Nanobody design against octopus gamma-glutamylcyclotransferase

Target, gamma-glutamylcyclotransferase from Octopus: MTGTFFYFAFGSNLLKERLLINNKTAIFKTVAKLENYCLKFAHKSITWCGHAATIVESKHDVVWGVVYEMNTSNMDSLDKQEGVDQNIYRPIEVRVKSMNDVTYDCRTYQLLGRDFGDPSPQYKDIIVRGALASGIPNDYIEFLKSIPDNGNKKKVPIYDEILSLLENSK

Starting nanobody, numbered sequentially along the chain: QVQLVETGGGLVQPGGSLKLSCAASGSTLPINLMGWYRQAPGKQRELVATMSYRGLIDSEDSVKGRFTISRDNAKNTVYLQMNSLKPEDTAVYYCNAQIWTFFGSEYWGQGTQVTVSS

Here is the predicted structure of the unmutated complex.
């Protein structure tokens, strides 16, 4: 019986400062890859003013992300924060592999909808910042940077909050 | 779900003051952003001021120095102290709240009328 579980993040939670807004107990474990999935963006997020990150099964593709260790007692709270009770994301179990070939069985979240579209520039910037800060491979970061965005110019308040937190950490 | 109850609107003469209040109920998560928007007849709804749970403030330039936003996180309540009111401040003032889950939740109050008239 374990008191913890692993959570695999591939979107804005790549950046620790974003994750800690809602998940104070999360502990960074490692960078890892999920094989036979690709990154897509679906379902427009009010928070981010653009389509939210998801993963779709895709042979020979790889999604890079980070593994966090979290208390099992927080699983229902994490599910609620990811919108499971609103049928937007569903939890799935995936097996990911670190750079030194250590395997982790992780909870992650996959969007139910297939309304594909583009992320906001603000959301993409947070994802790229998180990938850089976590040490995700440079080729994958160049892929992230190449993703088209929706050109959103509306204020994204969570983005401003995160930038403020980053400034204060200097 | 989350409900927002606004109070404090009314009729006031130019140069007068009002304090708006908005209490949120029904949230099981911290409310990450609370604030005020306004809409005058024939105009689009516009930001007045917002305040994050941590205290980061954003406000419209035309109200800076006259309006002060504050919040009581323990009561899930946001306030707007409006001083030196002008006729152009006449509008319906709406409370807004956001919870920054991954997809986002946004809530609006029903609005409270503020009328500044001599």
């Amino acid at each position: 019986m374990t008191g913890t579980f692993f959570y695999f993040a591939f979107g804005s939670n790549l950046l620790k400062e974003r994750l800690l807004i809602n998940n104070k107990t999360a502990i960074f474990k490692t960078v890892a890859k999920l094989e036979n999935y690709c990154l897509k963006f679906a379902h427009k997020s009010i928070t981010w003013c653009g389509h939210a990150a998801t993963i779709v099964e895709s042979k020979h593709d790889v999604v890079w992300g980070v593994v966090y260790e979290m208390n099992t007692s927080n699983m229902d709270s994490l599910d609620k924060q990811e919108g499971v009770d609103q049928n937007i994301y569903r939890p799935i179990e995936v097996r990911v592999k670190s750079m030194n070939d250590v395997t982790y069985d992780c909870r992650t979240y996959q969007l139910l909808g297939r309304d594909f579209g583009d992320p906001s520039p603000q959301y993409k910037d947070i994802i790229v910042r998180g990938a850089l800060a976590s040490g995700i491979p440079n080729d994958y970061i160049e892929f992230l940077k190449s993703i088209p965005d929706n050109g959103n110019k509306k204020k994204v308040p969570i983005y401003d909050e995160i930038l403020s937190l980053l400034e204060n950490s200097k | 779900q989350v409900q927002l109850v606004e109070t404090g609107g009314g009729l006031v003469q130019p140069g007068g003051s009002l304090k708006l209040s908005c209490a949120a109920s029904g949230s099981t998560l911290p409310i990450n952003l609370m604030g005020w928007y306004r809409q005058a007849p024939g105009k689009q709804r516009e930001l007045v001021a917002t305040m994050s749970y941590r205290g980061l403030i954003d406000s419209e330039d035309s109200v800076k120095g006259r309006f002060t936003i504050s919040r009581d996180n323990a009561k899930n309540t946001v306030y707007l102290q409006m001083n030196s009111l002008k006729p152009e401040d006449t509008a319906v003032y709406y409370c807004n709240a956001q919870i920054w889950t991954f997809f986002g939740s946004e809530y609006w109050g029903q609005g409270t009328q503020v009328t500044v008239s001599s």

All structures and binding outcomes here are computational estimates, and none has been measured.

Round 1. What happens when the binder receives p.Thr28Glu/p.Ile99Gln, in CDR1 and CDR3? Prediction: A gain, and both mutations enter the parent sequence. Thr28 only grazes target Lys80, whereas the negatively charged Glu28 forms a salt bridge with it. Either residue at position 99 makes little contact with target Thr47. The charge pair is a plausible explanation, but neither mutation is tested alone.

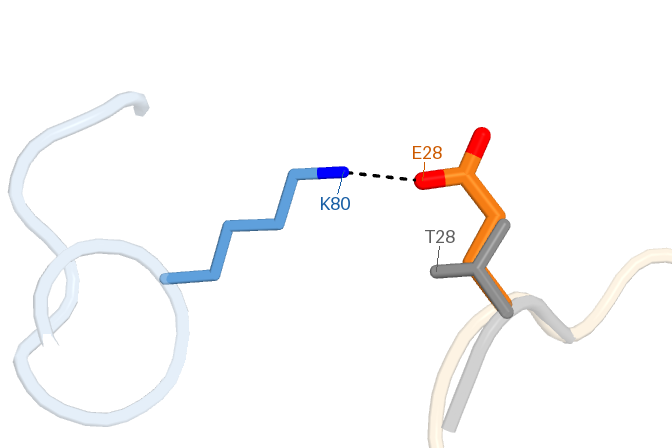
Binder p.Thr28Glu beside target Lys80, with the old side chain gray, the new one orange and the target blue. Each close-up shows one of several predicted models, with close polar atoms joined by dashes; only those that persist from model to model count as bonds in the text.

Round 2. How does shortening a CDR1 side chain with p.Leu33Val affect the binder? Prediction: The loss is large, so the parent sequence stands. Leu33 rests against target Pro157, which valine scarcely reaches. Hydrophobic character alone seems insufficient here without the length to meet the proline ring.

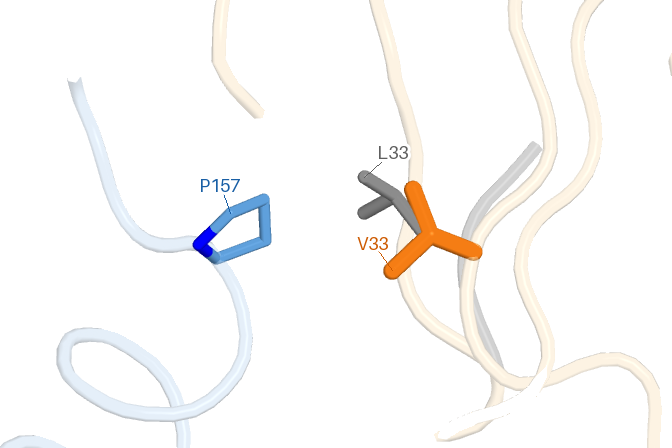
Binder p.Leu33Val beside target Pro157.

Round 3. What follows from p.Phe103Leu in CDR3? Prediction: The design gains, and Leu103 is carried forward. Like phenylalanine, leucine lies against target His43 and Ile88 and makes a backbone-to-backbone hydrogen bond with Ile46. It adds packing against target Ser45 and Tyr89, plus backbone hydrogen bonds with Ser45 and Thr47. The smaller, branched side chain may let the loop settle closer.

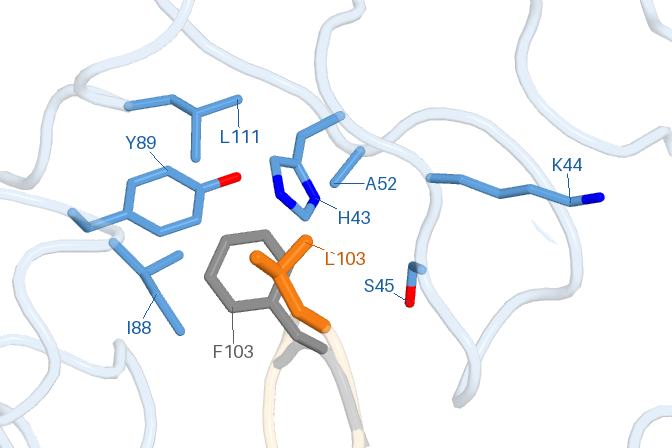
Binder p.Phe103Leu among target His43, Ser45, Ile88 and Tyr89.

Round 4. What does a positive charge in CDR3, from p.Gln98Arg, do? Prediction: It brings a large loss, and Gln98 stays. Glutamine only brushes target Pro157, while arginine hydrogen-bonds to the backbone of target Ile46. Binder Leu29 picks up packing with target Gln81, and binder Trp100 a hydrogen bond to target Glu161. However, Glu161 loses its hydrogen bond with binder Ser52 and its packing and salt bridge with binder Arg54, which probably outweighs the additions.

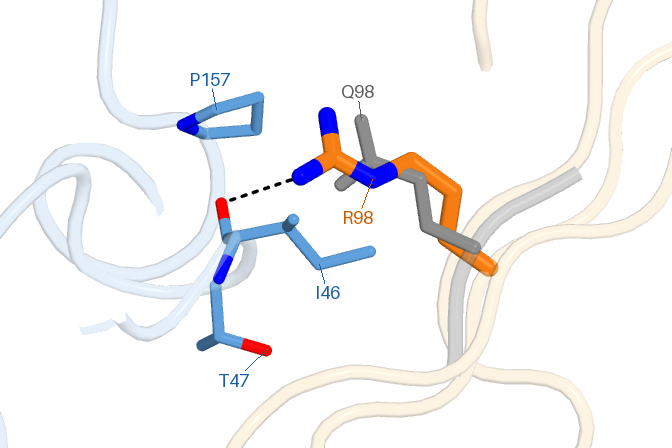
Binder p.Gln98Arg with target Ile46, Thr47 and Pro157.

Round 5. How does the design respond to p.Arg54Val in CDR2? Prediction: With a loss, leaving the parent sequence unchanged. Arg54 lies along target Glu161 and Leu165, forms a salt bridge with Glu161 and hydrogen-bonds to Ser164. Valine keeps only a faint contact with Glu161, and apparently lacks the reach and charge that suit this helix.

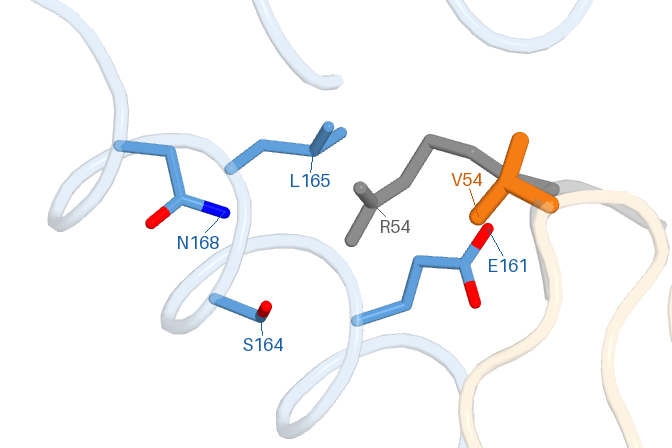
Binder p.Arg54Val facing target Glu161, Ser164 and Leu165.

Round 6. What if p.Gly104Glu adds an acidic side chain to CDR3? Prediction: A large loss follows, and glycine is kept. Gly104 makes a backbone hydrogen bond with target Thr47. Glutamate instead leans on target Ile46, and binder Phe102 loses its backbone hydrogen bond with target Ser45. The loop may depend on glycine's small size or backbone freedom.

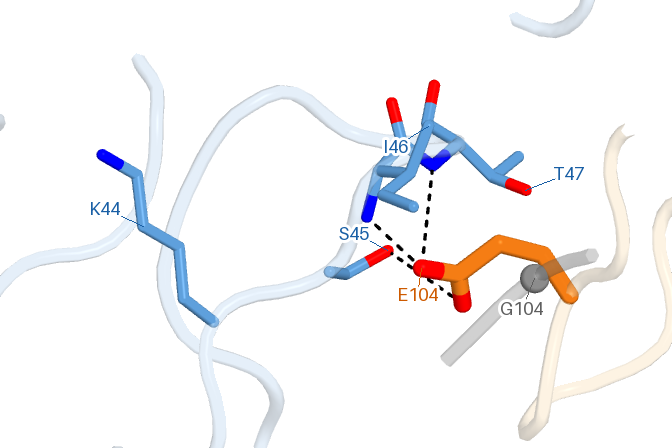
Binder p.Gly104Glu near target Ser45, Ile46 and Thr47.

Round 7. What is the joint effect of p.Glu28Gly/p.Glu106Phe, in CDR1 and CDR3? Prediction: The pair gives a loss and is dropped. Phe106 packs against target Ile46, which Glu106 hardly meets. Gly28, however, gives up the salt bridge with target Lys80, and binder Leu56 stops packing against target Glu161. The missing charge pair may matter, but the two effects cannot be separated.

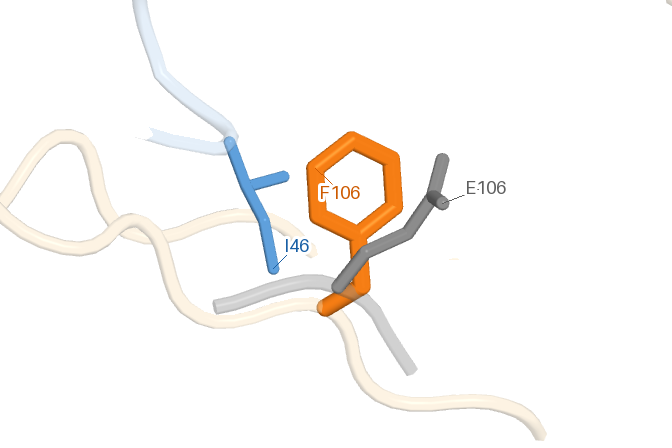
Binder p.Glu106Phe beside target Ile46.

Round 8. How does p.Arg54Glu/p.Trp100Arg, in CDR2 and CDR3, fare? Prediction: A large loss, and neither mutation is kept. In the parent sequence, Arg54 pairs with target Glu161, while Trp100 nestles among target Thr47, Pro157, Ile158 and Glu161 and makes a backbone hydrogen bond with Arg18. The mutant cannot be placed reliably on the target, so its contacts are unknown. Repulsion between glutamates and removal of the aromatic ring could both contribute.

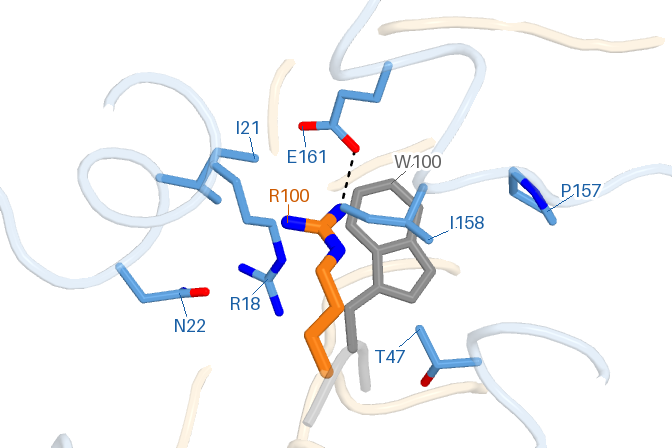
Binder p.Trp100Arg with target Arg18, Thr47, Pro157, Ile158 and Glu161.

Round 9. What comes of placing an aromatic ring in CDR2 through p.Arg54Tyr? Prediction: The result is a loss, so Arg54 remains. Tyrosine merely skims target Ile21, Lys24 and Glu161, without arginine's salt bridge or hydrogen bond. Binder Leu56 also loses its packing with target Ser164. Bulk seems a poor substitute for a long, positively charged side chain.

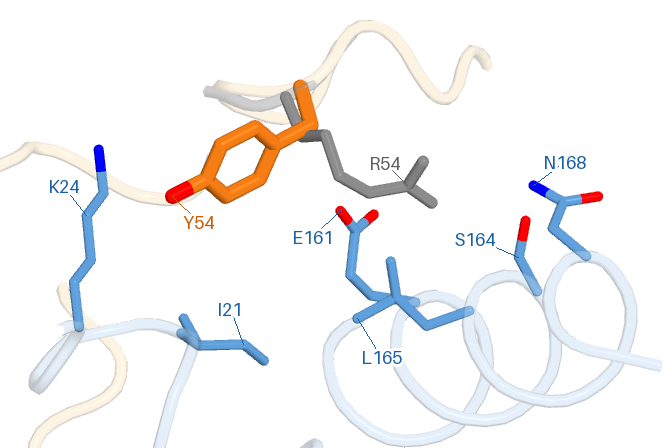
Binder p.Arg54Tyr near target Ile21, Lys24, Glu161 and Ser164.

Round 10. Where does p.Leu33Tyr in CDR1 leave the design? Prediction: About level, and the parent sequence keeps Leu33. Both side chains rest on target Pro157. Binder Asn32 adds a hydrogen bond to target Asn22, and packing against target Lys155 passes from binder Asp58 to binder Leu47. Together with the valine result, this suggests that reaching the proline matters more than exact shape.

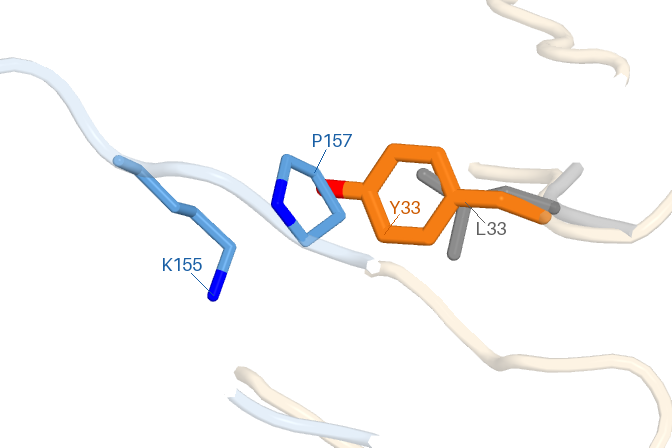
Binder p.Leu33Tyr with target Lys155 and Pro157.

Round 11. What happens with p.Thr101Asn/p.Gly104Phe, both in CDR3? Prediction: The design suffers a large loss, and the pair is discarded. Asn101 preserves threonine's backbone hydrogen bond with target Thr47 and its packing against Gln81. Phe104 trades glycine's hydrogen bond for packing against target Ile46 and Thr47. Binder Phe102 and Leu103 add packing, but Phe102 loses its bond to target Ser45, and binder Arg54 and Leu56 no longer pack against target Glu161. Round 6 makes glycine's replacement the likelier cause, though Asn101 may contribute.

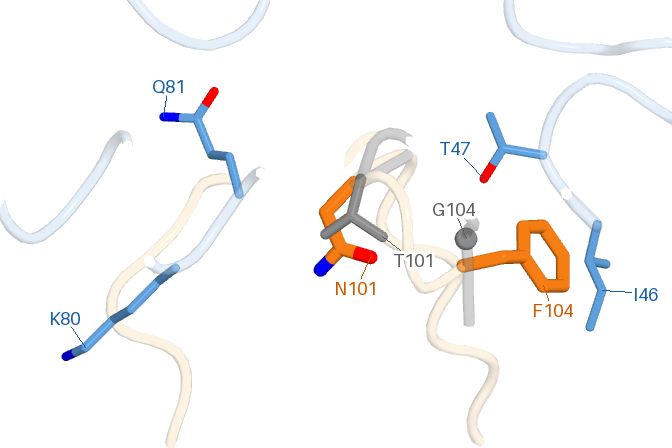
Binder p.Thr101Asn/p.Gly104Phe with target Ile46, Thr47, Lys80 and Gln81.

Round 12. What is the effect of p.Trp100Ala in CDR3? Prediction: A large loss, so tryptophan stays. Its broad indole ring sits among target Thr47, Pro157, Ile158 and Glu161, whereas the alanine variant yields no dependable bound arrangement. A methyl group presumably cannot fill the same space.

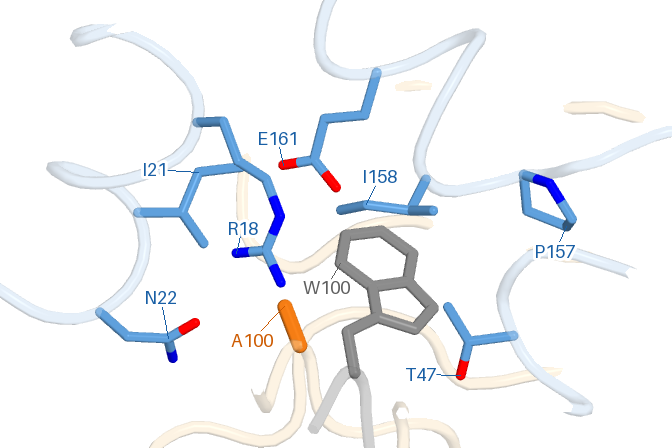
Binder p.Trp100Ala among target Arg18, Thr47, Pro157, Ile158 and Glu161.

Round 13. How does p.Leu29Val in CDR1 compare with the parent sequence? Prediction: Essentially no change, and Leu29 is retained. Leucine lies against target Lys80, while valine has no persistent target contact. Packing between binder Leu56 and target Glu161 also disappears, suggesting that both contacts contribute little.

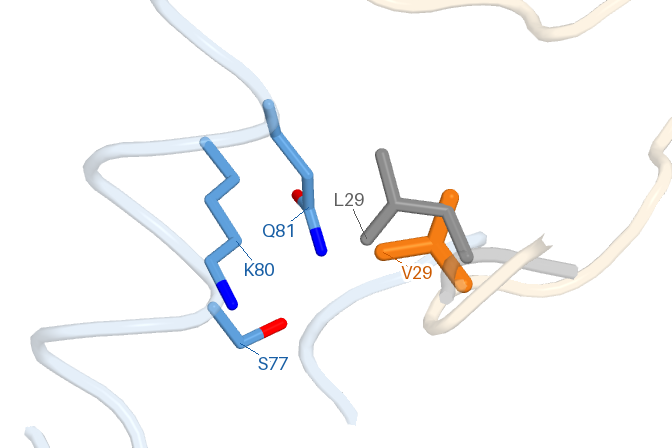
Binder p.Leu29Val near target Ser77, Lys80 and Gln81.

Round 14. What results from p.Arg54Tyr/p.Gly104Ile, in CDR2 and CDR3? Prediction: This pair produces a large loss and is set aside. Tyr54 packs against target Ile21, Glu161 and Leu165, and binder Ile104 against target Ile46 and Thr47, but the polar bonds of both original residues vanish. Binder Phe102 adds contacts with target His43, Ser45 and Thr47. Meanwhile, binder Trp100 loses its backbone hydrogen bond with target Arg18, and binder Leu56 and Asp58 lose some packing. The loss exceeds that of p.Arg54Tyr alone, which points to an added cost of replacing glycine.

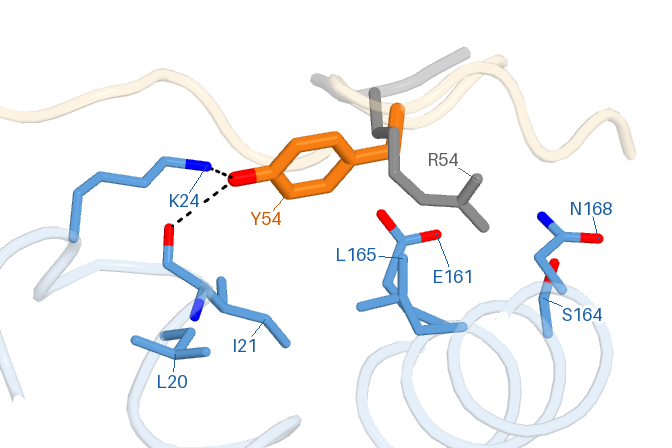
Binder p.Arg54Tyr with target Ile21, Glu161, Ser164 and Leu165.

Round 15. What if p.Phe102Asn exchanges a CDR3 ring for a small amide? Prediction: There is a gain, and Asn102 joins the parent sequence. Phenylalanine packs against target Asn13, Glu82 and Tyr89. Asparagine keeps the Tyr89 packing and the backbone hydrogen bonds with target Ser45 and Gln81, and adds hydrogen bonds to Glu82 and Tyr89. An amide likely suits these polar neighbors better, even though binder Leu56 loses its packing with target Glu161.

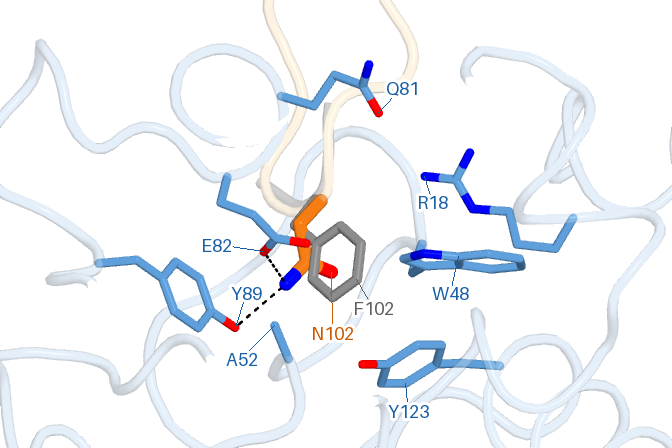
Binder p.Phe102Asn among target Gln81, Glu82 and Tyr89.

Round 16. With binder Asn102 in place, what does p.Trp100Ala do? Prediction: Again the loss is large, and Trp100 is kept. Alanine preserves the backbone hydrogen bond with target Arg18 and packing against Ile158, but not the packing against Thr47, Pro157 and Glu161. Binder Ser52 also loses its hydrogen bond to target Glu161. Tryptophan's value therefore seems to lie largely in its side chain.

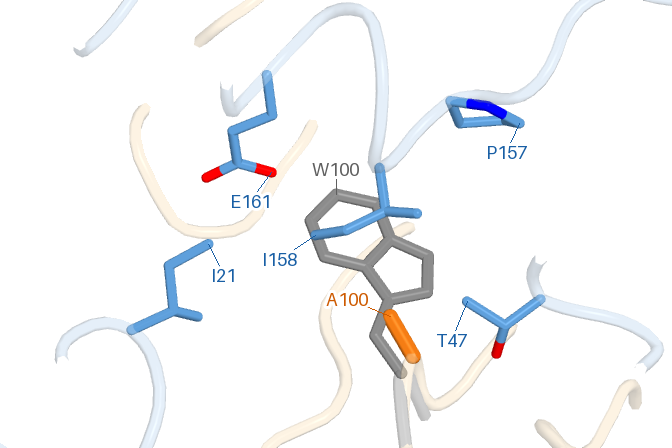
Binder p.Trp100Ala with target Ile21, Thr47, Pro157, Ile158 and Glu161.

The best design overall carries p.Thr28Glu/p.Ile99Gln/p.Phe102Asn/p.Phe103Leu. It shows a large predicted gain over the starting nanobody, and its interface is modelled with confidence.

Final sequence: QVQLVETGGGLVQPGGSLKLSCAASGSELPINLMGWYRQAPGKQRELVATMSYRGLIDSEDSVKGRFTISRDNAKNTVYLQMNSLKPEDTAVYYCNAQQWTNLGSEYWGQGTQVTVSS

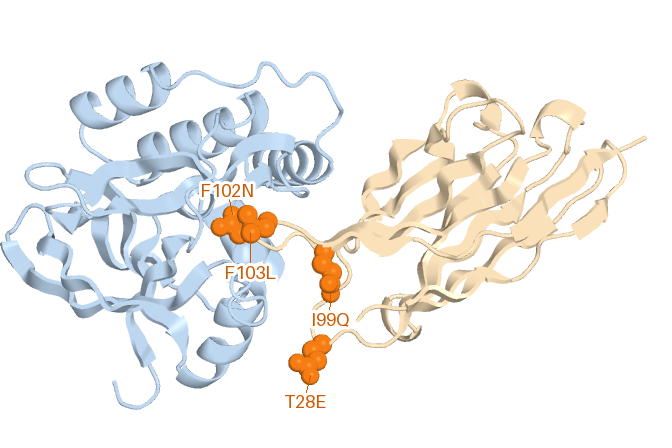
The whole final complex, with the target pale blue, the binder pale orange and side chains that differ from the start as orange spheres.

Against this target, the predictions favor a closely fitted CDR3. That means a large aromatic Trp100 against target Thr47, Pro157 and Ile158, a small polar Asn102 bonding to target Glu82 and Tyr89, and an aliphatic Leu103 beside target His43 and Ile88. Binder position 104 is best left as glycine, whose backbone bonds to target Thr47.

Outside CDR3, they favor a long, positive Arg54 opposite target Glu161, and a side chain at binder position 33 that reaches target Pro157, such as leucine or tyrosine. An acidic Glu28 facing target Lys80 also looks useful, although that evidence comes only from paired mutations.

The predictions disfavor shrinking binder Trp100 or Leu33, replacing Arg54 or Gly104, and placing arginine at position 98. Extra packing does not appear to compensate for losing the salt bridge to target Glu161 or the backbone hydrogen bonds along CDR3.